Designing a minibinder for an ATP synthase epsilon chain

The target is the ATP synthase epsilon chain from Mycoplasmatota, possibly a single domain of it.

Target sequence: MEKTVKLKIITVHGIFFEDDIVSINLRTKTGGEITLLPNHAPFVSNIDVCKMKVVLPANIKKLFYIGVGLLYVENNIIRIITDDILGADNIDIERARKEQELLLAELSKIQNVKERAVFEYRLRKVINRIEVYNNKNK

Starting binder, the first template: MRLKPIFLLGEFPEELLEKIRNAKDPEEALEALKEYKEEAEKENPDAKVTLKVVESDDNLWFWFQILPPDGKEYILAVRFVPED

Here is the predicted structure of the unmutated complex.
Amino acid sequence: MEKTVKLKIITVHGIFFEDDIVSINLRTKTGGEITLLPNHAPFVSNIDVCKMKVVLPANIKKLFYIGVGLLYVENNIIRIITDDILGADNIDIERARKEQELLLAELSKIQNVKERAVFEYRLRKVINRIEVYNNKNK
Amino acid sequence: MRLKPIFLLGEFPEELLEKIRNAKDPEEALEALKEYKEEAEKENPDAKVTLKVVESDDNLWFWFQILPPDGKEYILAVRFVPED
């Protein structure tokens, strides 16, 4: 029997995902890309825009886009709070590609440093959604 | 700073939620949570009640948790972001 940790993902609508998992890989704002395994030490961090890979028992893999959130690990439970999460199968790829094209066009015109940062952040989110879609069968 | 929608697992008093929604700034919301923490500890002496403030450059989170011995936790999380 594989060691597991409980994953709880909570959105404004309640529990988005709750199950025992083998591992989760995601990006934090201060620690970069990390993999959390069962019985990890207590840990709190802000989640950065990323592809989030969840491995369940029997090597079942699920891939998510996550844009912002809070990660709270304690007592063999990994808790994620977010209002910006999509499973790979729920990504509207045509809309995402169109948005990427529009954001790139707007960025070619913008000179203001703060305004560029806003559009670059939106672009990072779109790129990550497209990458999750493209990698959903891997 | 501007409040994003409140995250809930389990139920919390509507009076508390309204105080948070109507707070003029994050400090008012934090004070409401600190007051509720005392009430929650009194009403749940065997539970672990946690209130944490988590900051990053553009985000301020308040994490509130009641964790009873049976493990059925209640979570209230709020996020404040910069105004435009």

Both the structures and the changes in binding described here are computed: a structure prediction model scores the interface of each variant, and nothing is measured.

1. Q: Asn59 sits on the binder's third strand, lightly touching the target's Lys29, Asn46 and Val68. What does Asn59Tyr do, putting a large aromatic ring in place of a small amide?

A: The variant is less likely to bind, by the model, so the template stays as it is. Tyr59 now packs against the target's Val68, and the binder's Pro5 gains contact with Val12. These added contacts don't explain the loss; giving up a compact amide near polar Lys29 and Asn46 may be part of it.

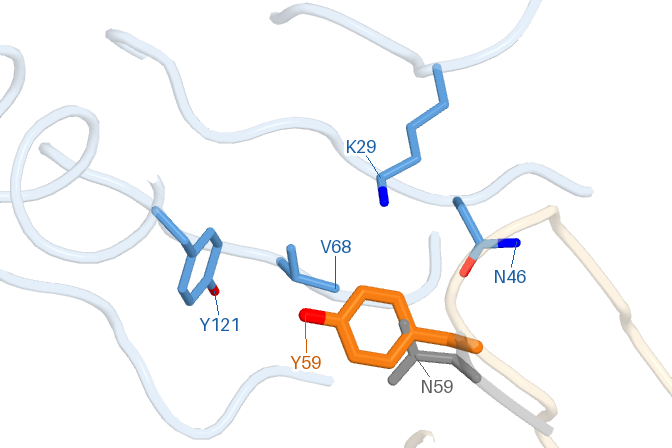
Asn59Tyr, with the old side chain in gray, the new one in orange and the target's Lys29, Asn46, Val68 and Tyr121 in blue. Throughout, dashed lines are the polar contacts of just the one model drawn; some don't hold up in repeat predictions, and the text doesn't count them.

2. Q: Leu9 lies on the binder's first strand, its side chain against the target's Ile10 and Ile15. What follows from Leu9Pro?

A: By the model, this edit makes binding much less likely, and the template is kept. The prediction no longer places the binder reliably, so the new contacts can't be read. A likely reason is that proline has no backbone N-H to give and fits poorly within a strand.

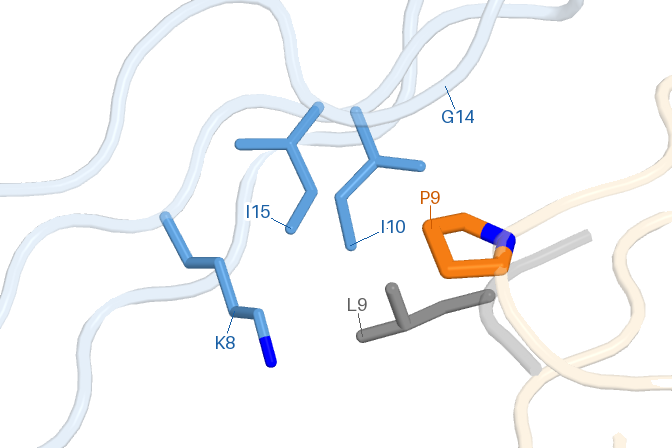
Leu9Pro, shown with the target's Lys8, Ile10, Gly14 and Ile15.

3. Q: Back at Asn59, with its light contacts to the target's Lys29, Asn46 and Val68, the edit is now Asn59Leu. How does a greasy side chain of similar size fare?

A: It too is less likely to bind, in the model's estimate, and the template doesn't change. Leu59 packs on the target's Asn46, a polar partner that a hydrocarbon side chain can't hydrogen-bond. Lost polarity is a plausible reason, and it would fit the tyrosine result as well.

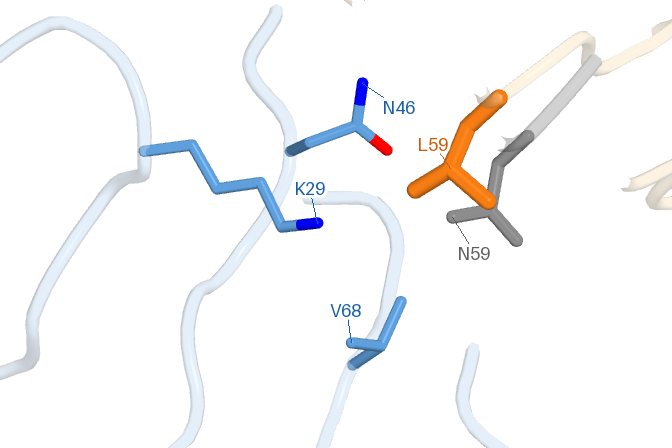
Asn59Leu, shown with the target's Lys29, Asn46 and Val68.

4. Q: Gln65, on the third strand, makes only slight contact with the target's Glu74 and Arg79. What does Gln65Phe bring?

A: A large drop: the model rates this variant much less likely to bind, and the template holds. Phe65 packs on the target's Tyr72, the binder's Ser56 gains a hydrogen bond to Asn46, and its Asp57 reaches Lys29. Against that, the binder's Val54 loses Val44 and its Glu73 no longer packs on Arg79. Perhaps a bulky, nonpolar ring is poorly suited to a spot beside two charged target residues.

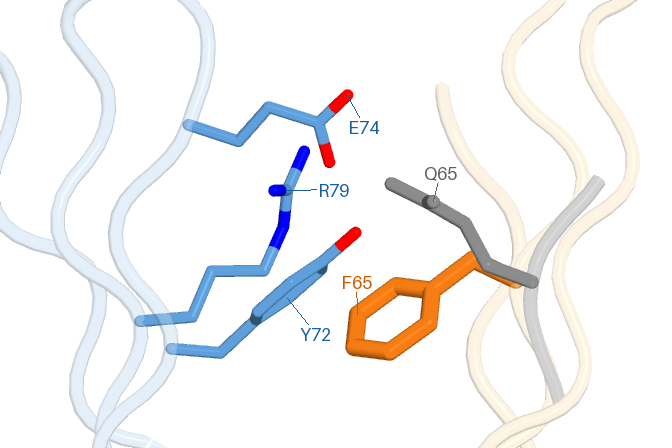
Gln65Phe, shown with the target's Tyr72, Glu74 and Arg79.

5. Q: Leu9 still rests on the target's Ile10 and Ile15. Does Leu9Phe, which stays hydrophobic but adds a ring, change the prediction?

A: Yes, sharply: the model finds the variant much less likely to bind, so leucine remains in the template. Phe9 touches the same two isoleucines, which means the contact list doesn't account for the result. The ring's greater bulk may simply be hard to accommodate.

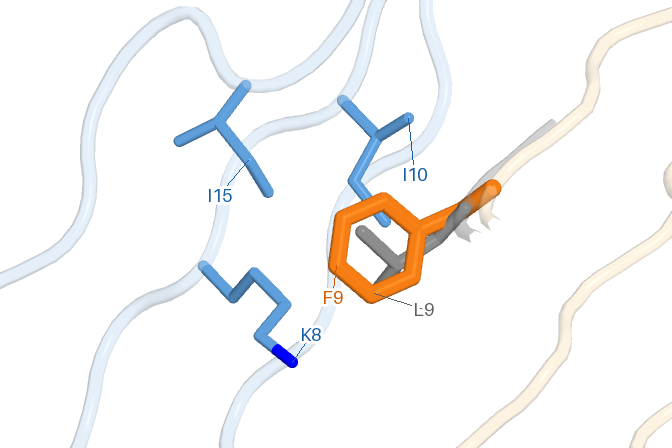
Leu9Phe, shown with the target's Lys8, Ile10 and Ile15.

6. Q: Lys52, on the second strand, lays its side chain against the target's Tyr72. What happens with Lys52Leu, which removes the charge?

A: Binding becomes less likely, by the model, and the template keeps its lysine. Leu52 still packs on Tyr72, so the contacts leave the loss unexplained. Losing a long, positively charged side chain is one possible factor.

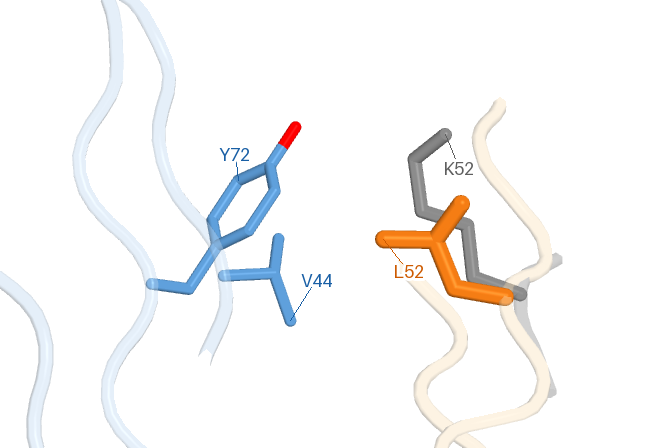
Lys52Leu, shown with the target's Val44 and Tyr72.

7. Q: Leu9 comes up again, in its place against the target's Ile10 and Ile15. What is the effect of Leu9Trp, the largest side chain available?

A: The variant is much less likely to bind, according to the model, and is not carried forward. The binder's placement is too uncertain to say what Trp9 touches. Size is again the likely problem, in line with the phenylalanine result.

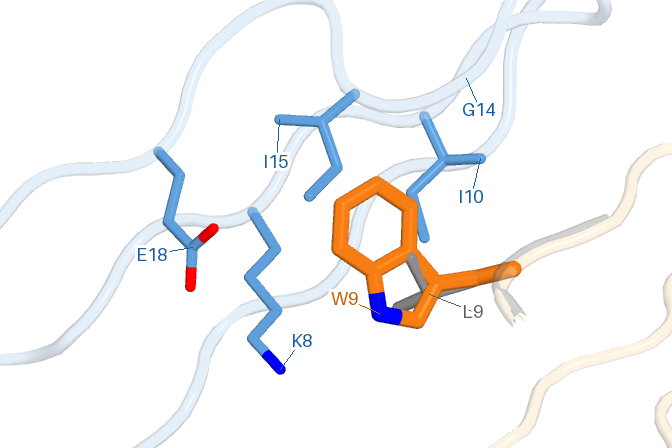
Leu9Trp, laid onto the earlier design's pose, with the target's Lys8, Ile10, Gly14, Ile15 and Glu18.

8. Q: Glu73, in a loop of the binder, forms salt bridges with the target's Lys8 and Arg79 and also packs on Arg79. What does Glu73Arg do to that arrangement?

A: The model now sees binding as much less likely, and the template keeps its glutamate. No dependable placement emerges from the prediction. The charge offers a simple reading: arginine would set a positive group against two positive target residues where attraction used to be.

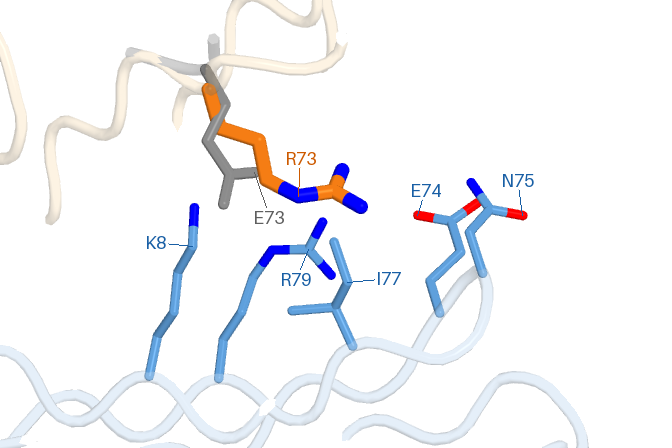
Glu73Arg, laid onto the earlier design's pose, with the target's Lys8, Glu74, Asn75, Ile77 and Arg79.

9. Q: Gln65 lightly touches one acidic and one basic target residue, Glu74 and Arg79. How does Gln65Lys play out?

A: It lowers the predicted chance of binding, and the template is unchanged. Lys65 does form a salt bridge with the target's Glu74, but it also brings a like charge close to Arg79. That repulsion may cancel what the new bridge offers.

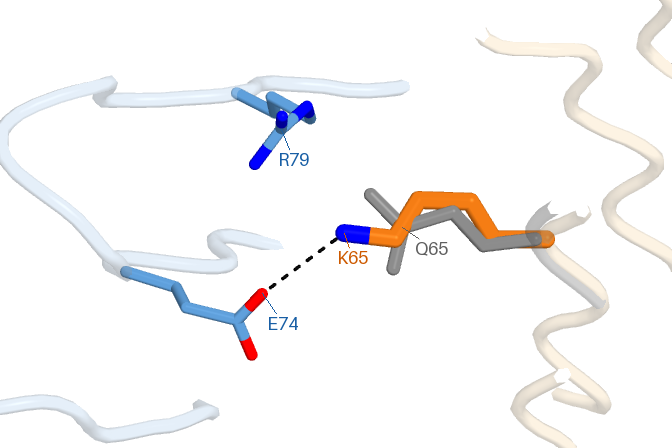
Gln65Lys, shown with the target's Glu74 and Arg79.

10. Q: Ser56, on the second strand, packs on the target's Asn46. What does Ser56Asp change by adding a negative charge?

A: The variant is more likely to bind, by the model, and becomes the new template. Asp56 keeps its contact with Asn46 and adds a hydrogen bond to it, while also packing on the target's Lys29 and forming a salt bridge with it. The binder's Asp58 gains a salt bridge with Lys29 too. Opposite charges meeting at Lys29 are the probable source of the gain.

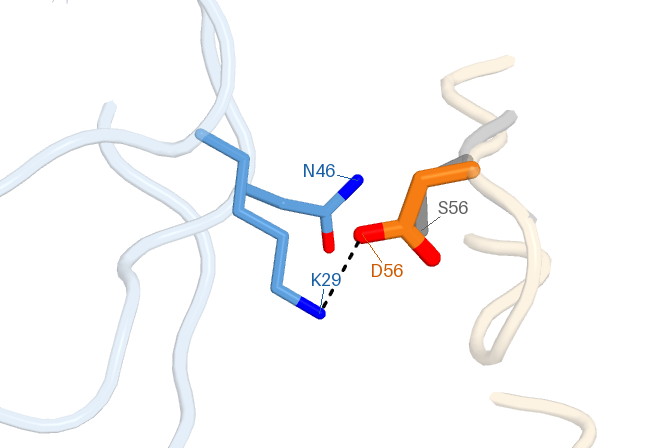
Ser56Asp, shown with the target's Lys29 and Asn46.

11. Q: With Asp56 now in the template, Leu9Pro is tried again. Leu9 still packs on the target's Ile10 and Ile15; does the new background make proline tolerable?

A: No: the model again calls binding much less likely, and the template stands. Here the contacts can be read. Pro9 only grazes Ile10, and neighboring Phe7 loses the target's Thr11, Val12 and Ile81, though the binder's Leu8 picks up Ile81. This suggests that proline disturbs the strand around it as well as its own position.

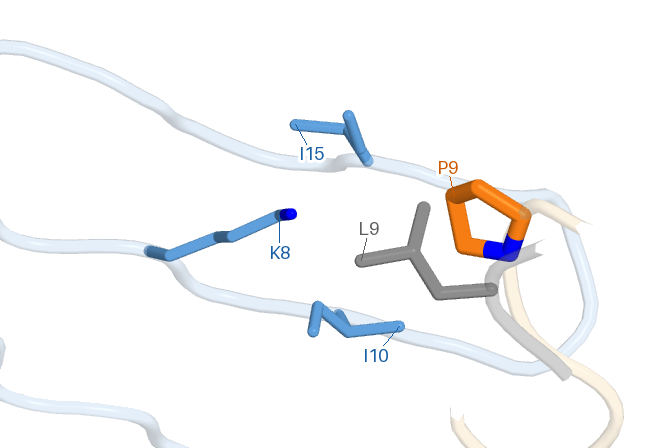
Leu9Pro in the Asp56 background, shown with the target's Lys8, Ile10 and Ile15.

12. Q: Ile6, in a loop just before the first strand, makes slight contact with the target's Val12. What does Ile6Tyr achieve?

A: The variant is less likely to bind, the model suggests, so isoleucine stays in the template. Tyr6 touches Val12 just as slightly as before. Nothing in the contacts explains the decline.

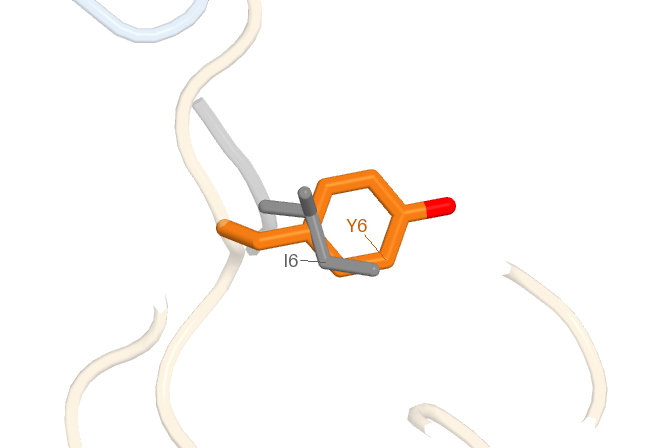
Ile6Tyr, with no target residue close enough to be drawn.

13. Q: Ile75, on the fourth strand, has light contact with the target's Ile10, Arg79 and Ile81. How much can Ile75Val matter, when it trims a single carbon?

A: A great deal, by the model: binding is much less likely, and the template is retained. Val75 keeps no steady contact with the target, and the binder's Leu9 loses Ile10. The shorter side chain may leave a gap that loosens the packing nearby.

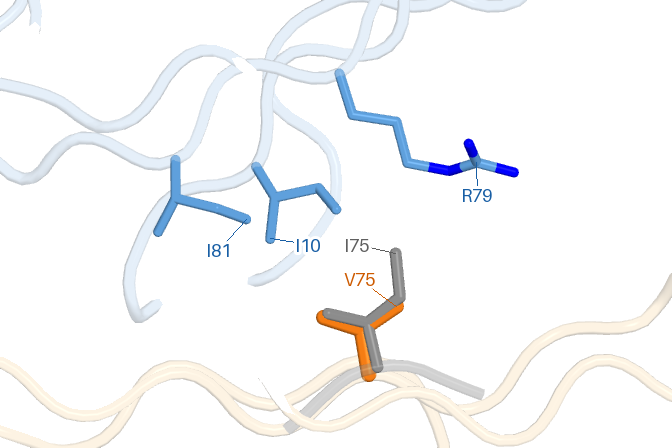
Ile75Val, shown with the target's Ile10, Arg79 and Ile81.

14. Q: Trp63, on the third strand, packs on the target's Leu70, Tyr72, Arg79 and Ile81. What does Trp63Phe do, keeping an aromatic ring but a smaller one?

A: The model considers this variant more likely to bind, and it replaces the template. Phe63 holds on to Leu70, Tyr72 and Ile81 and lets go of Arg79. A smaller ring may fit this largely hydrophobic patch more comfortably.

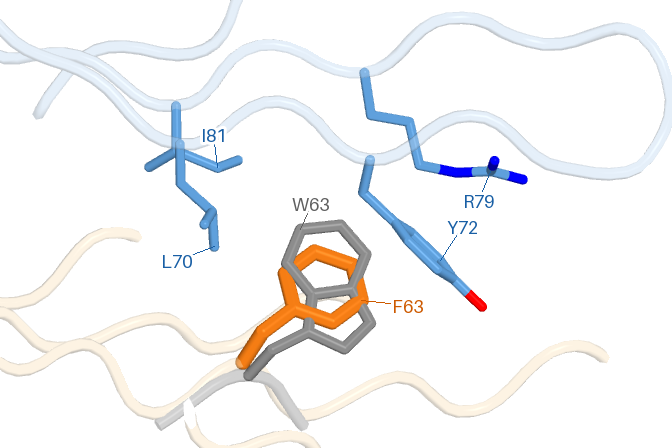
Trp63Phe, shown with the target's Leu70, Tyr72, Arg79 and Ile81.

15. Q: The template now carries Asp56 and Phe63, and its Lys52 still packs on the target's Tyr72. What does Lys52Phe do?

A: It makes binding less likely, in the model's view, and the template keeps lysine. Phe52 packs on both Val44 and Tyr72, and the binder's Asp56 gains a hydrogen bond to Asn46. The listed contacts grow, so they don't explain the loss; as with leucine here, the positive charge is gone.

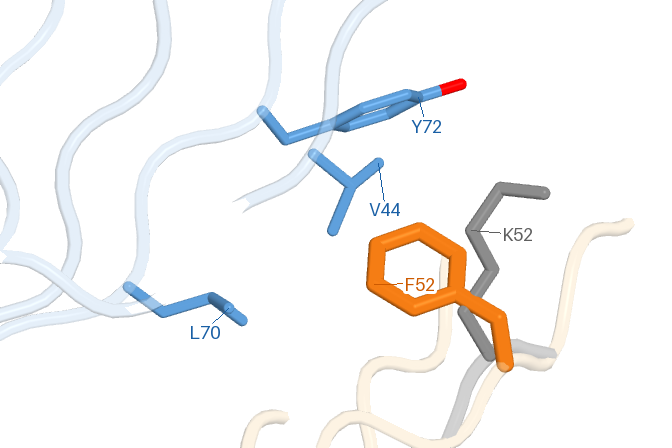
Lys52Phe, shown with the target's Val44, Leu70 and Tyr72.

16. Q: Asp56 packs on the target's Lys29 and Asn46 and forms a salt bridge with Lys29. Can Asp56Tyr, a large side chain with a hydroxyl, do as well?

A: The variant is less likely to bind, by the model, and aspartate stays in the template. Tyr56 hydrogen-bonds to the backbone of Lys29 and packs on Lys29, Thr30 and Asn46. What it lacks is a negative charge to pair with the lysine, which probably counts against it.

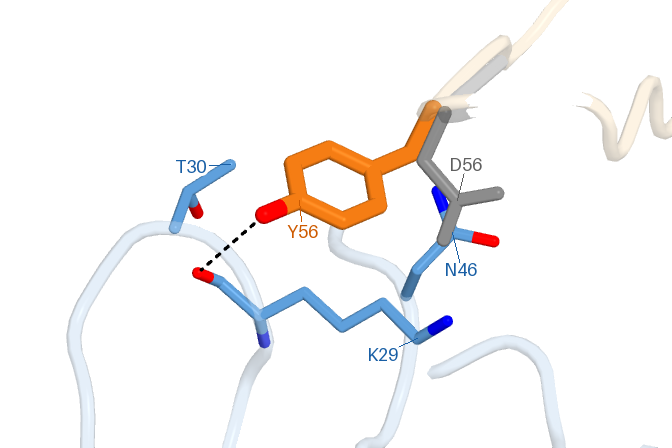
Asp56Tyr, shown with the target's Lys29, Thr30 and Asn46.

17. Q: Glu73 still holds its salt bridges with the target's Lys8 and Arg79. What does Glu73Leu do, removing the charge without reversing it?

A: Binding is much less likely, the model predicts, and the edit is not kept. The binder settles in a different position, with Leu73 against the target's Val68 and Gly69. Leucine can't form either salt bridge, which may be why the original placement is lost.

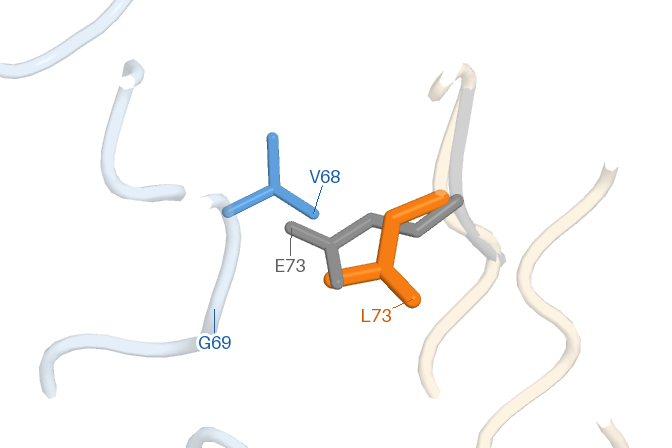
Glu73Leu, with the old binder laid onto the new pose and the target's Val68 and Gly69 drawn.

The best design overall is the template as it now stands, the starting binder with Ser56Asp + Trp63Phe, and it is predicted more likely to bind than the start.

Final design: MRLKPIFLLGEFPEELLEKIRNAKDPEEALEALKEYKEEAEKENPDAKVTLKVVEDDDNLWFFFQILPPDGKEYILAVRFVPED

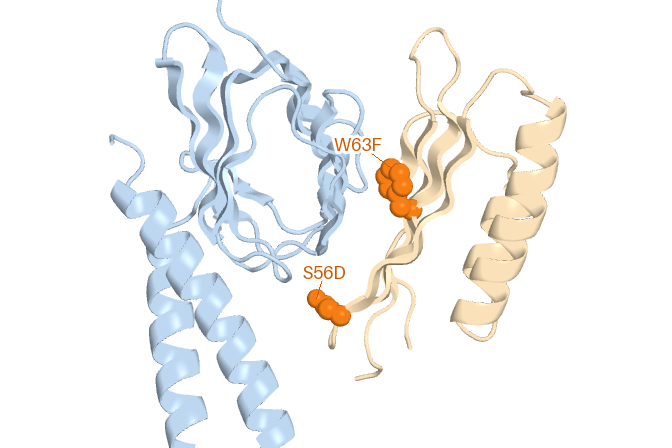
The whole final complex, with the target in pale blue, the binder in pale orange and the side chains that differ from the start as orange spheres.

What does this target want from a binder? The predictions favor a hydrophobic core edged with well-placed charges. At position 9, facing the target's Ile10 and Ile15, they favor leucine: proline, phenylalanine and tryptophan all do much worse. Isoleucine at 75 looks similarly sensitive, since even valine costs a lot. At 63, against Leu70, Tyr72 and Ile81, an aromatic side chain works, with phenylalanine preferred to tryptophan.

Around that core, charge should complement the target. An acid at 73 suits Lys8 and Arg79, and neither arginine nor leucine replaces it. An acid at 56 suits Lys29, where aspartate is favored over both serine and tyrosine. At 65, glutamine is preferred to phenylalanine and to lysine, which comes too close to Arg79.

Some preferences are clearer than their causes. Lysine at 52 outdoes leucine and phenylalanine, asparagine at 59 outdoes tyrosine and leucine, and isoleucine at 6 outdoes tyrosine, yet the contacts don't show why. Several of these losing edits keep or even add contacts, so a longer contact list is a poor guide by itself. The predictions advise against proline in the first strand, extra bulk at position 9, and positive charge facing Lys8 or Arg79.